The target is a MoaD/ThiS family protein from Euzebya.

Target sequence: MASTTVRLPGVLRPAIGGVREVSVNGTTVREAVEDLCRQHPTLTVRLFDEDGHLRRHVLCVHNGATTRLDDELALADGDELAILPAVSGG

Starting binder: SPPPFSLRAFLRALRQGDFEEIIDQGERLVRDGEAGRVSEAEIRRALLALLRALAKDPEYAELAHEYMGIAKTGEVSDLDLAEDIIAAVKATQQ

Folding the sequences together gives this model.
């Protein structure tokens, strides 16, 4: 179990009281983003589709590398996580 | 420390498609805007110019149109929107 913060995009901040970062826990990056949504349930529909995949317009950056959270990426203490708008959905 | 944000330099970079300078000036905009050194009107001009320029680029057009819509609502500050866009561009250009 690792702890870090997730930096949130500006478009989501009004929905969660204006915070810029949320402290999260998880063994994987996906678990940490799911922890974010447990703490702020209004984010779930904003970040994930009904099938549990990140929405096409949402990107997660882990230590400078983009991920769709489809892989099992280990989370370590002090990792950098950010949620960003995706530039292209593919 | 980096020099202050320059709207003139930013607009020139947008016209030239100079993504390195767009990112550099965009980061200055966020820094200086958070410090209260850039007026709300100047932030708005920079944001709208950025979105209009990106709307012409097929890679960024969908994002730009989405953020134009959000900017019209007034529900999110212009500076927060600019930060999102610059971060997304930087992540794409790396």
């Amino acid at each position: 179990m690792a702890s870090t913060t997730v930096r949130l995009p500006g478009v989501l901040r009004p929905a969660i009281g204006g915070v810029r970062e949320v402290s999260v826990n998880g063994t994987t990056v996906r678990e940490a983003v799911e922890d974010l949504c447990r703490q702020h349930p209004t984010l779930t529909v904003r970040l994930f589709d009904e099938d549990g995949h990140l929405r096409r317009h949402v990107l997660c950056v882990h230590n400078g590398a983009t991920t769709r959270l489809d892989d099992e990426l280990a989370l370590a203490d002090g990792d950098e996580l950010a949620i960003l708008p995706a530039v292209s959905g593919g | 420390s980096p020099p202050p944000f320059s709207l003139r330099a930013f607009l020139r970079a947008l016209r030239q498609g100079d993504f390195e300078e767009i990112i550099d000036q965009g980061e200055r905009l966020v820094r200086d805007g958070e410090a209260g050194r850039v007026s709300e009107a100047e932030i708005r001009r920079a944001l709208l110019a950025l979105l209009r320029a990106l709307a012409k680029d097929p890679e960024y057009a969908e994002l730009a149109h989405e953020y134009m819509g959000i900017a019209k609502t007034g529900e999110v500050s212009d500076l927060d929107l600019a930060e999102d866009i610059i971060a997304a561009v930087k992540a794409t250009q790396q």

Every structure and effect on binding described here was computed, not measured, and reflects how a structure prediction model judged the interface.

In the E34Y+V76F+D84I design, the binder's predicted hold on the target was far weaker than at the start, and no reliable placement emerged. Binder Glu34 had paired with target Arg20, Val76 had touched target Gly10, and Asp84 had hydrogen-bonded to the target backbone at Gly10 and Val11. Isoleucine cannot supply those bonds, though any of the mutations could have contributed.

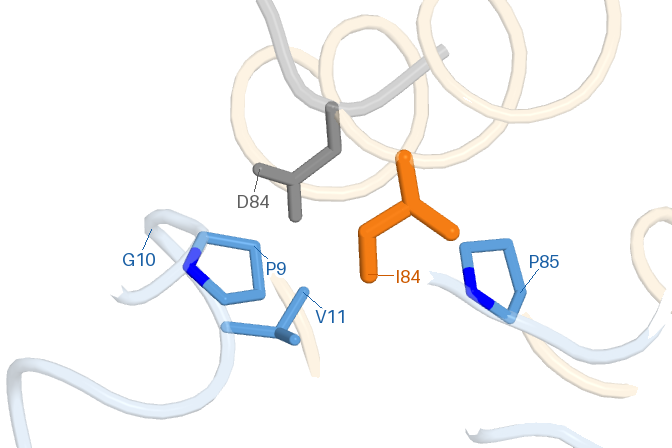
D84I beside target Pro9, Gly10, Val11 and Pro85, with the old side chain gray, the new one orange and target residues blue. The close-ups each come from a single predicted structure, whose polar contacts are dashed; a bond that most other predictions lack is treated as absent in the text.

Under D80N, the modelled interaction was essentially unaffected. Binder Asp80 had formed salt bridges with target Arg13 and Arg20, whereas asparagine hydrogen-bonded to Arg13 and lay against target Gly10. A negative charge here appeared dispensable, and the starting binder remained the working design.

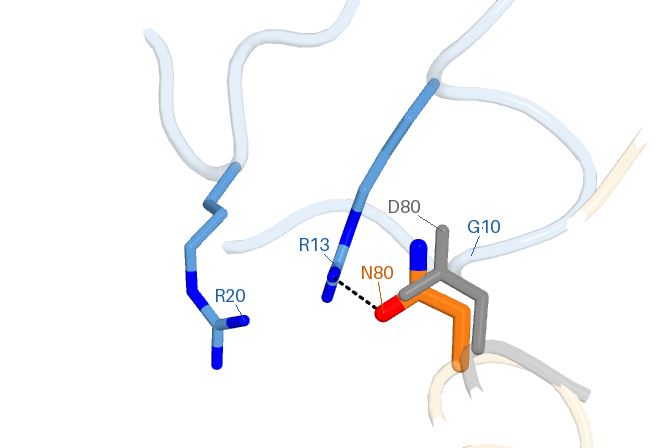
D80N with target Gly10, Arg13 and Arg20.

With E83Q+A88R+V89I, the computed association deteriorated sharply, leaving the binder's position uncertain. Glutamine removed the charge that had linked binder Glu83 to target Arg7 and Arg20, while the binder's new Arg88 may have crowded target Pro85. Binder Val89 had made no lasting contact. The individual effects were not separated.

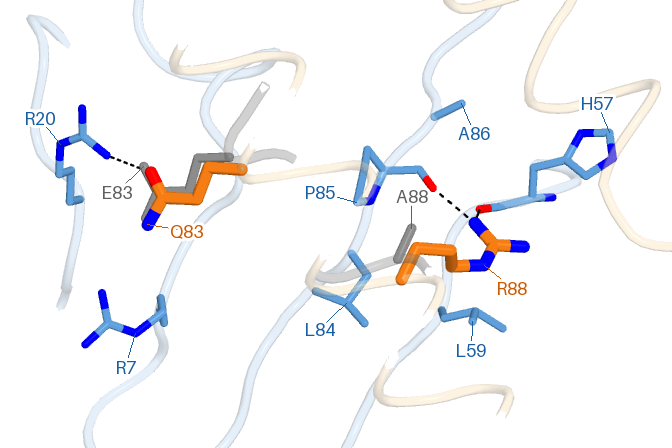
A88R and E83Q near target Arg7, Arg20, Leu59 and Pro85.

In Y60W+L63R+Y67T, the predicted hold was much weaker, with no dependable bound arrangement. Binder Tyr60 had rested on target Val87, Leu63 on target Pro85, and Tyr67 on target Val11 and Pro85. Changing size and polarity across all three probably spoiled the fit to this nonpolar surface.

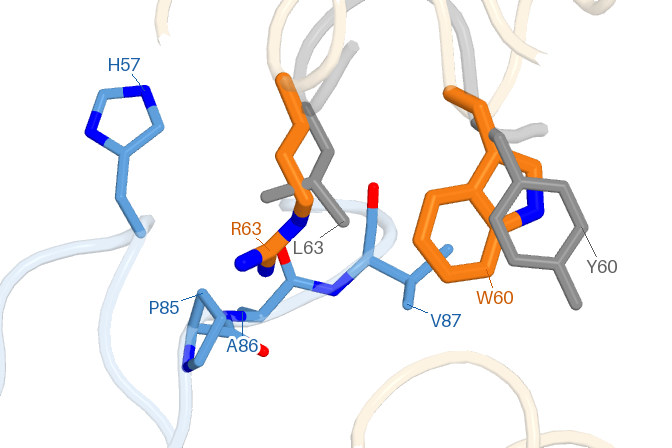
L63R and Y60W overlaid on the earlier pose, near target Pro85, Ala86 and Val87.

Under Y60F+E62R, the interaction was predicted to stay about level, and neither mutation was kept. Phenylalanine still met target Val87, suggesting that this contact relied on the ring more than the hydroxyl. Binder Arg62 gained a hydrogen bond to the backbone of target Ala86 without evident benefit.

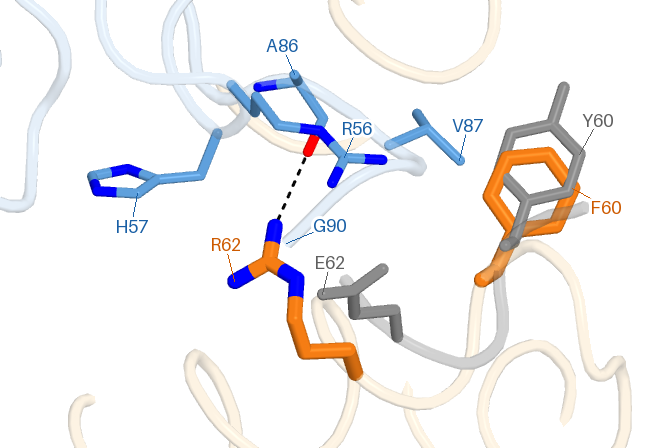
E62R and Y60F with target Arg56, His57, Ala86 and Val87.

With A88T, the modelled association improved greatly. Binder Ala88 had only grazed target Pro85 and Val87, but threonine hydrogen-bonded to the Pro85 backbone, and binder Glu59 also came against Val87. A small hydroxyl-bearing side chain seemed able to satisfy the backbone without crowding it. This became the working design.

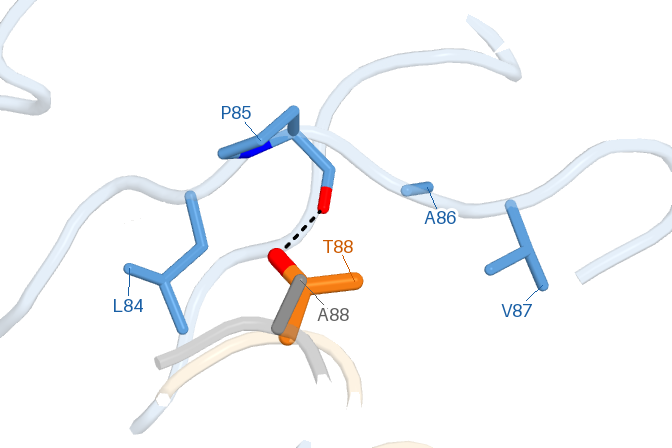
A88T beside target Leu84, Pro85, Ala86 and Val87.

In E34D+A91V, the predicted hold was stronger, and both mutations were carried forward. Binder Ala91 had scarcely reached target Leu59, Val61 and Thr66, while the larger valine settled against Thr66. The shorter binder Asp34 now only brushed its salt-bridge partner, target Arg20. Added packing by valine was a plausible source of the gain, but it was not tested alone.

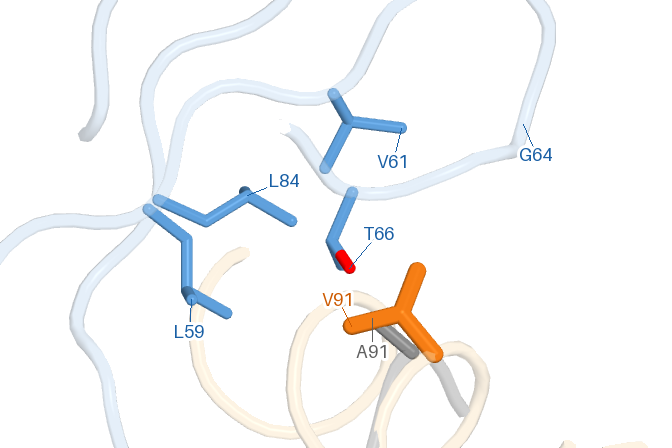
A91V among target Leu59, Val61 and Thr66.

Under Y67M+D80E+Q94H, the computed interaction was strongly disfavoured. Binder Met67 kept target Val11 but lost target Pro85, and His94 lacked the hydrogen bond that glutamine had made to the backbone of target Gly64. Binder Glu80 preserved the salt bridges to target Arg13 and Arg20, although binder Glu83 lost its own to target Arg7. Several losses may have added up.

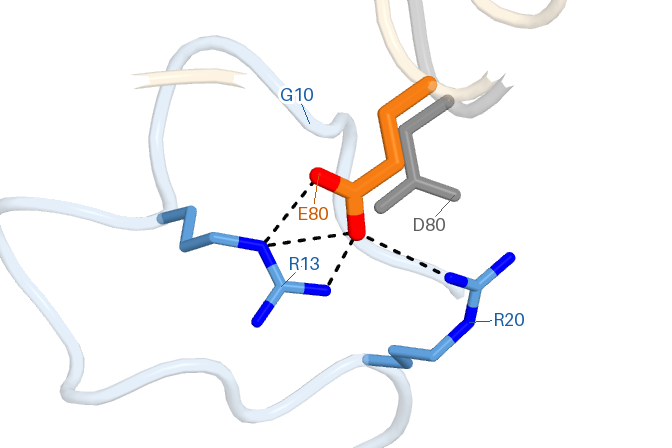
D80E with target Gly10, Arg13 and Arg20.

With K56R, the predicted association held steady, and the working design stayed as it was. Neither lysine nor arginine at this binder position touched the target consistently, which fitted the lack of effect.

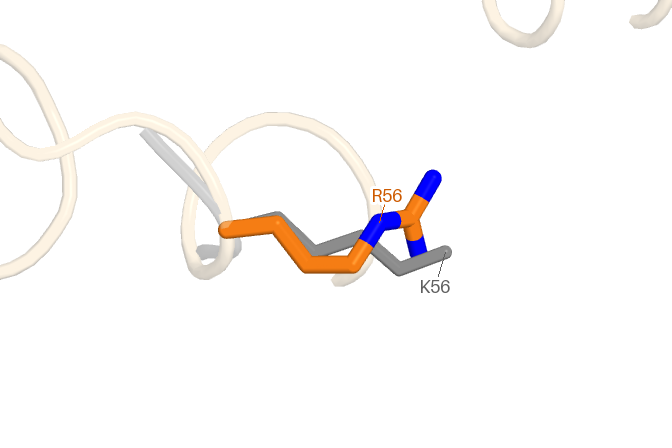
K56R, with no target residue near enough to draw.

In K56R+E75D+D80W, the modelled hold was stronger, and all three mutations entered the working design. Binder Trp80 exchanged the aspartate's salt bridges for broad contact with target Gly10, Arg13, Pro14 and Gly18, while binder Val76 lost contact with Gly10 and Pro14. Binder Arg56 still had no stable partner, and Asp75 only skimmed target Pro14. The large, flat indole ring was therefore the likeliest contributor, though no design isolated it.

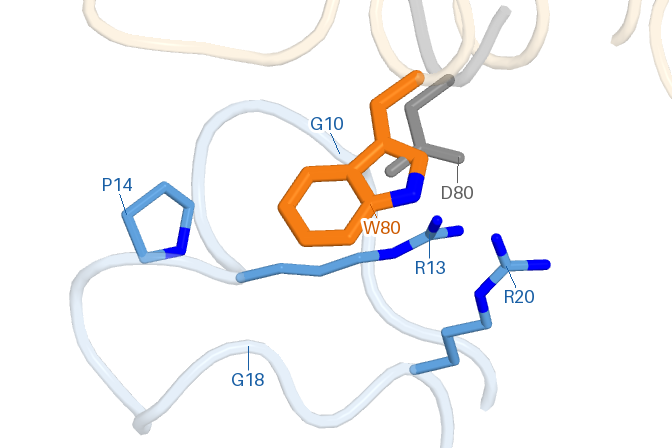
D80W with target Gly10, Arg13, Pro14, Gly18 and Arg20.

Under D34N, the interaction was predicted to be disfavoured. In the working design, binder Asp34 by now formed a salt bridge with target Arg20, and the similarly sized but neutral asparagine made no persistent contact, so the charge appeared to matter. Binder Trp80 also slipped off target Arg13 and Pro14, and binder Glu83 lost a salt bridge to Arg13. New contacts from binder Glu59, Asp75 and Val76 did not compensate.

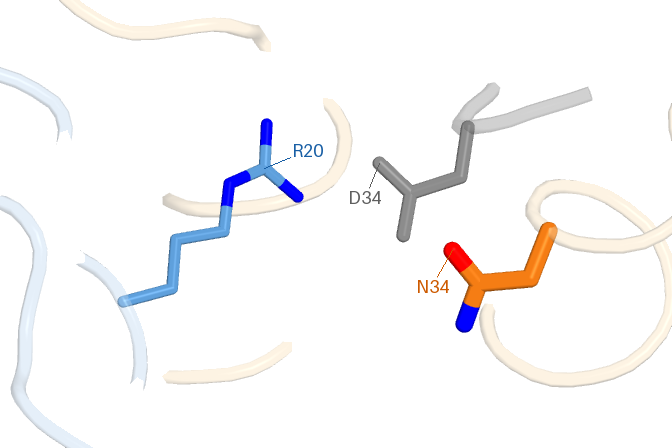
D34N beside target Arg20.

With Y60W+Q94V, the computed association fell off steeply, and the binder could not be placed with confidence. Valine could not replace the side-chain hydrogen bond from binder Gln94 to target Gly64, and tryptophan may have been too bulky against target Val87. As before, Y60W came with another change, so its share was unclear.

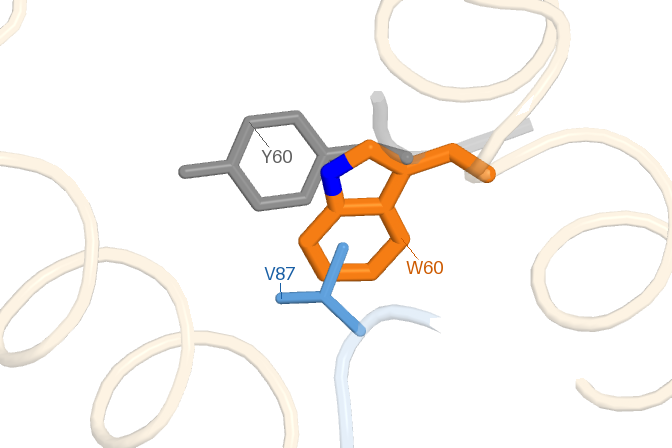
Y60W overlaid on the earlier pose, beside target Val87.

In D34N+D84E+V91Q, the predicted hold was far weaker, with no settled binding mode. D34N had already been unfavourable alone. In addition, lengthening binder Asp84 probably misaligned its bonds to the backbone of target Gly10 and Val11, and glutamine put a polar group where binder Val91 had come to rest on target Val61.

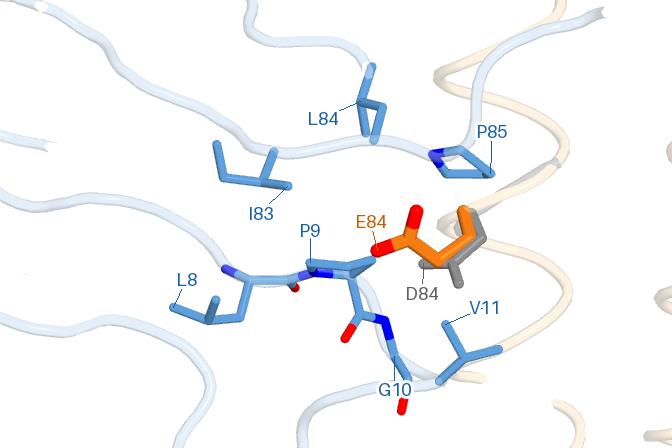
D84E overlaid on the earlier pose, near target Pro9, Gly10, Val11 and Pro85.

Under T88Y, the modelled interaction was heavily disfavoured. Tyrosine lay against target Leu59 and Pro85 but gave up the backbone hydrogen bond. Binder Tyr60 also lost target Val87, which binder Leu63 picked up, and binder Asp84 lost target Pro85. The ring seemed to push neighbouring contacts out of place.

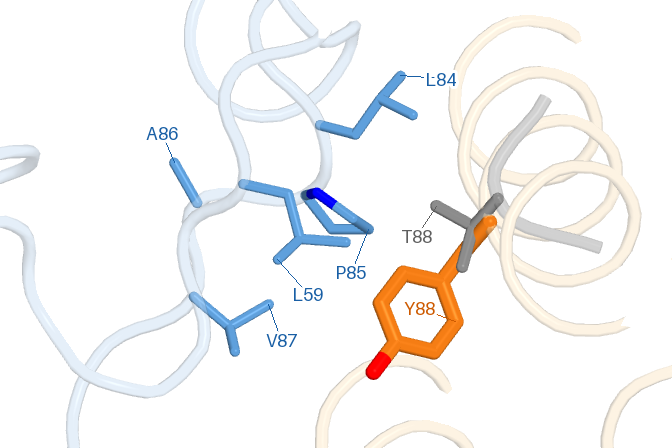
T88Y with target Leu59, Pro85 and Val87.

With Y67H, the predicted association deteriorated severely, and no trustworthy complex formed in the model. Binder Tyr67 had spanned target Val11 and Pro85. The smaller, more polar histidine presumably covered these nonpolar side chains poorly.

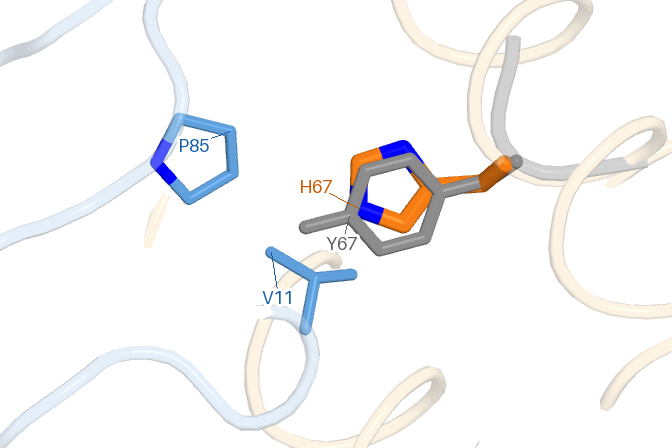
Y67H overlaid on the earlier pose, beside target Val11 and Pro85.

In L63P, the computed hold was much weaker, and the binder's placement became unreliable. Binder Leu63 had reached target Pro85 from the fourth helix. Proline lacks the backbone NH that a helix uses, so it may have both removed this contact and distorted the segment carrying binder Tyr60 and Tyr67.

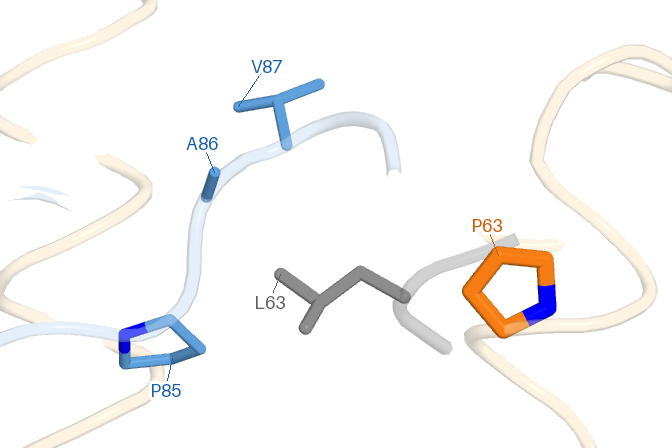
L63P overlaid on the earlier pose, near target Pro85, Ala86 and Val87.

Under L63I, the predicted interaction hardly changed, and leucine was retained. Isoleucine kept the contact with target Pro85 and added one with target Val87, suggesting that the position accepted another aliphatic side chain of the same size.

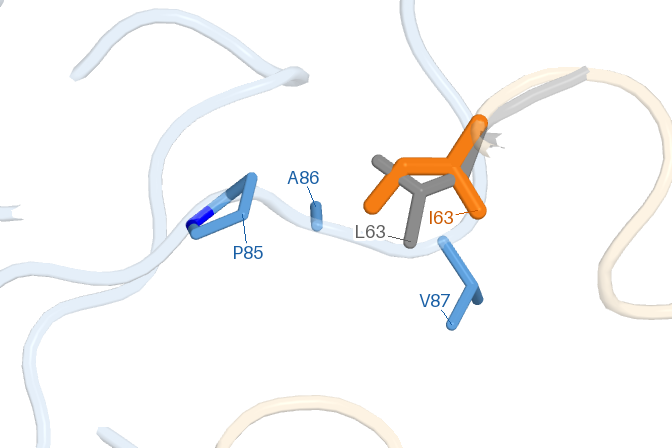
L63I with target Pro85, Ala86 and Val87.

With L63I+T88F, the modelled association worsened greatly. Because L63I alone had been neutral, the loss pointed to binder Phe88, which touched target Leu59 but could not hydrogen-bond to target Pro85. Binder Tyr60 again parted from target Val87, as it had with T88Y.

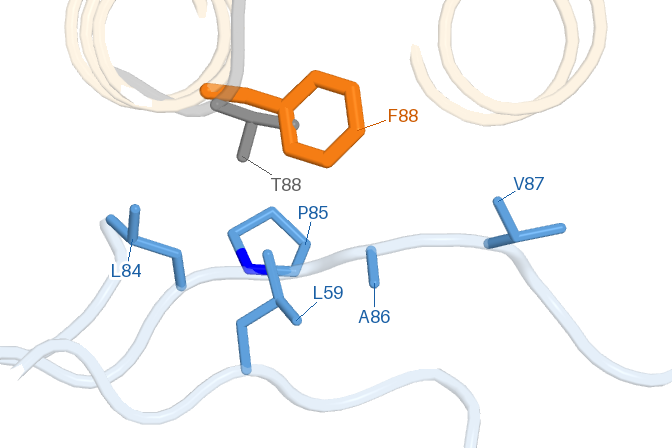
T88F with target Leu59, Pro85 and Val87.

In L81Y+V91E, the predicted hold was far weaker, and the bound geometry was unresolved. Glutamate brought a charge to the nonpolar contact between binder Val91 and target Val61, which was probably costly. Binder Leu81 had made only glancing contact with target Val11, but its replacement could also have contributed.

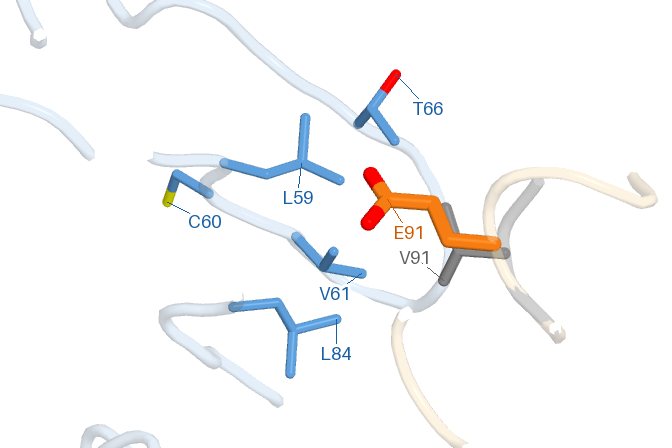
V91E overlaid on the earlier pose, among target Leu59, Val61 and Thr66.

The best design overall carried E34D+K56R+E75D+D80W+A88T+V91 in place of Ala91, and it was predicted to bind far better than the starting binder, with a confidently modelled interface.

Final binder: SPPPFSLRAFLRALRQGDFEEIIDQGERLVRDGDAGRVSEAEIRRALLALLRALARDPEYAELAHEYMGIAKTGDVSDLWLAEDIIATVKVTQQ

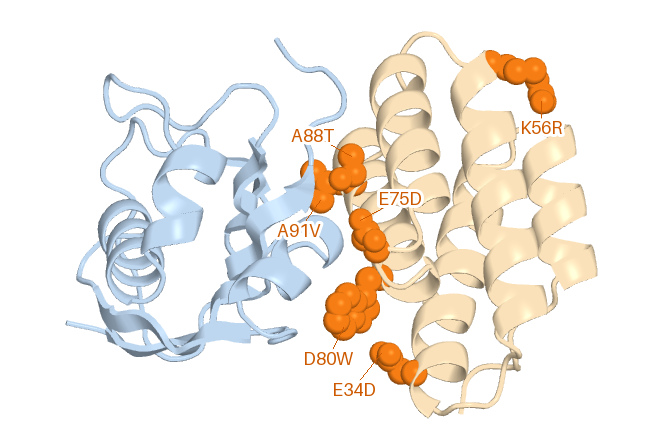
The whole final complex, with the target pale blue, the binder pale orange and the side chains that differ from the start as orange spheres.

Taken together, the predictions favoured a binder that met the target's exposed backbone with short polar side chains: Asp84 at target Gly10 and Val11, and Thr88 at target Pro85, the clearest gain from a single mutation. Binder Gln94 added a backbone bond at target Gly64. Around these, the models favoured nonpolar cover for target Val11, Pro85 and Val87, supplied by tyrosine at binder position 67, leucine or isoleucine at 63, and tyrosine or phenylalanine at 60. Binder Val91 near target Val61 and Trp80 across target Gly10, Arg13 and Pro14 accompanied further gains, while acidic residues at binder positions 34 and 83 paired with the target's arginines.

The predictions argued against aromatic rings at binder position 88, histidine at 67, proline at 63 and loss of the charge at 34. Replacing Asp84 or putting glutamine or glutamate at 91 also looked unfavourable, although that evidence came only from combined mutations.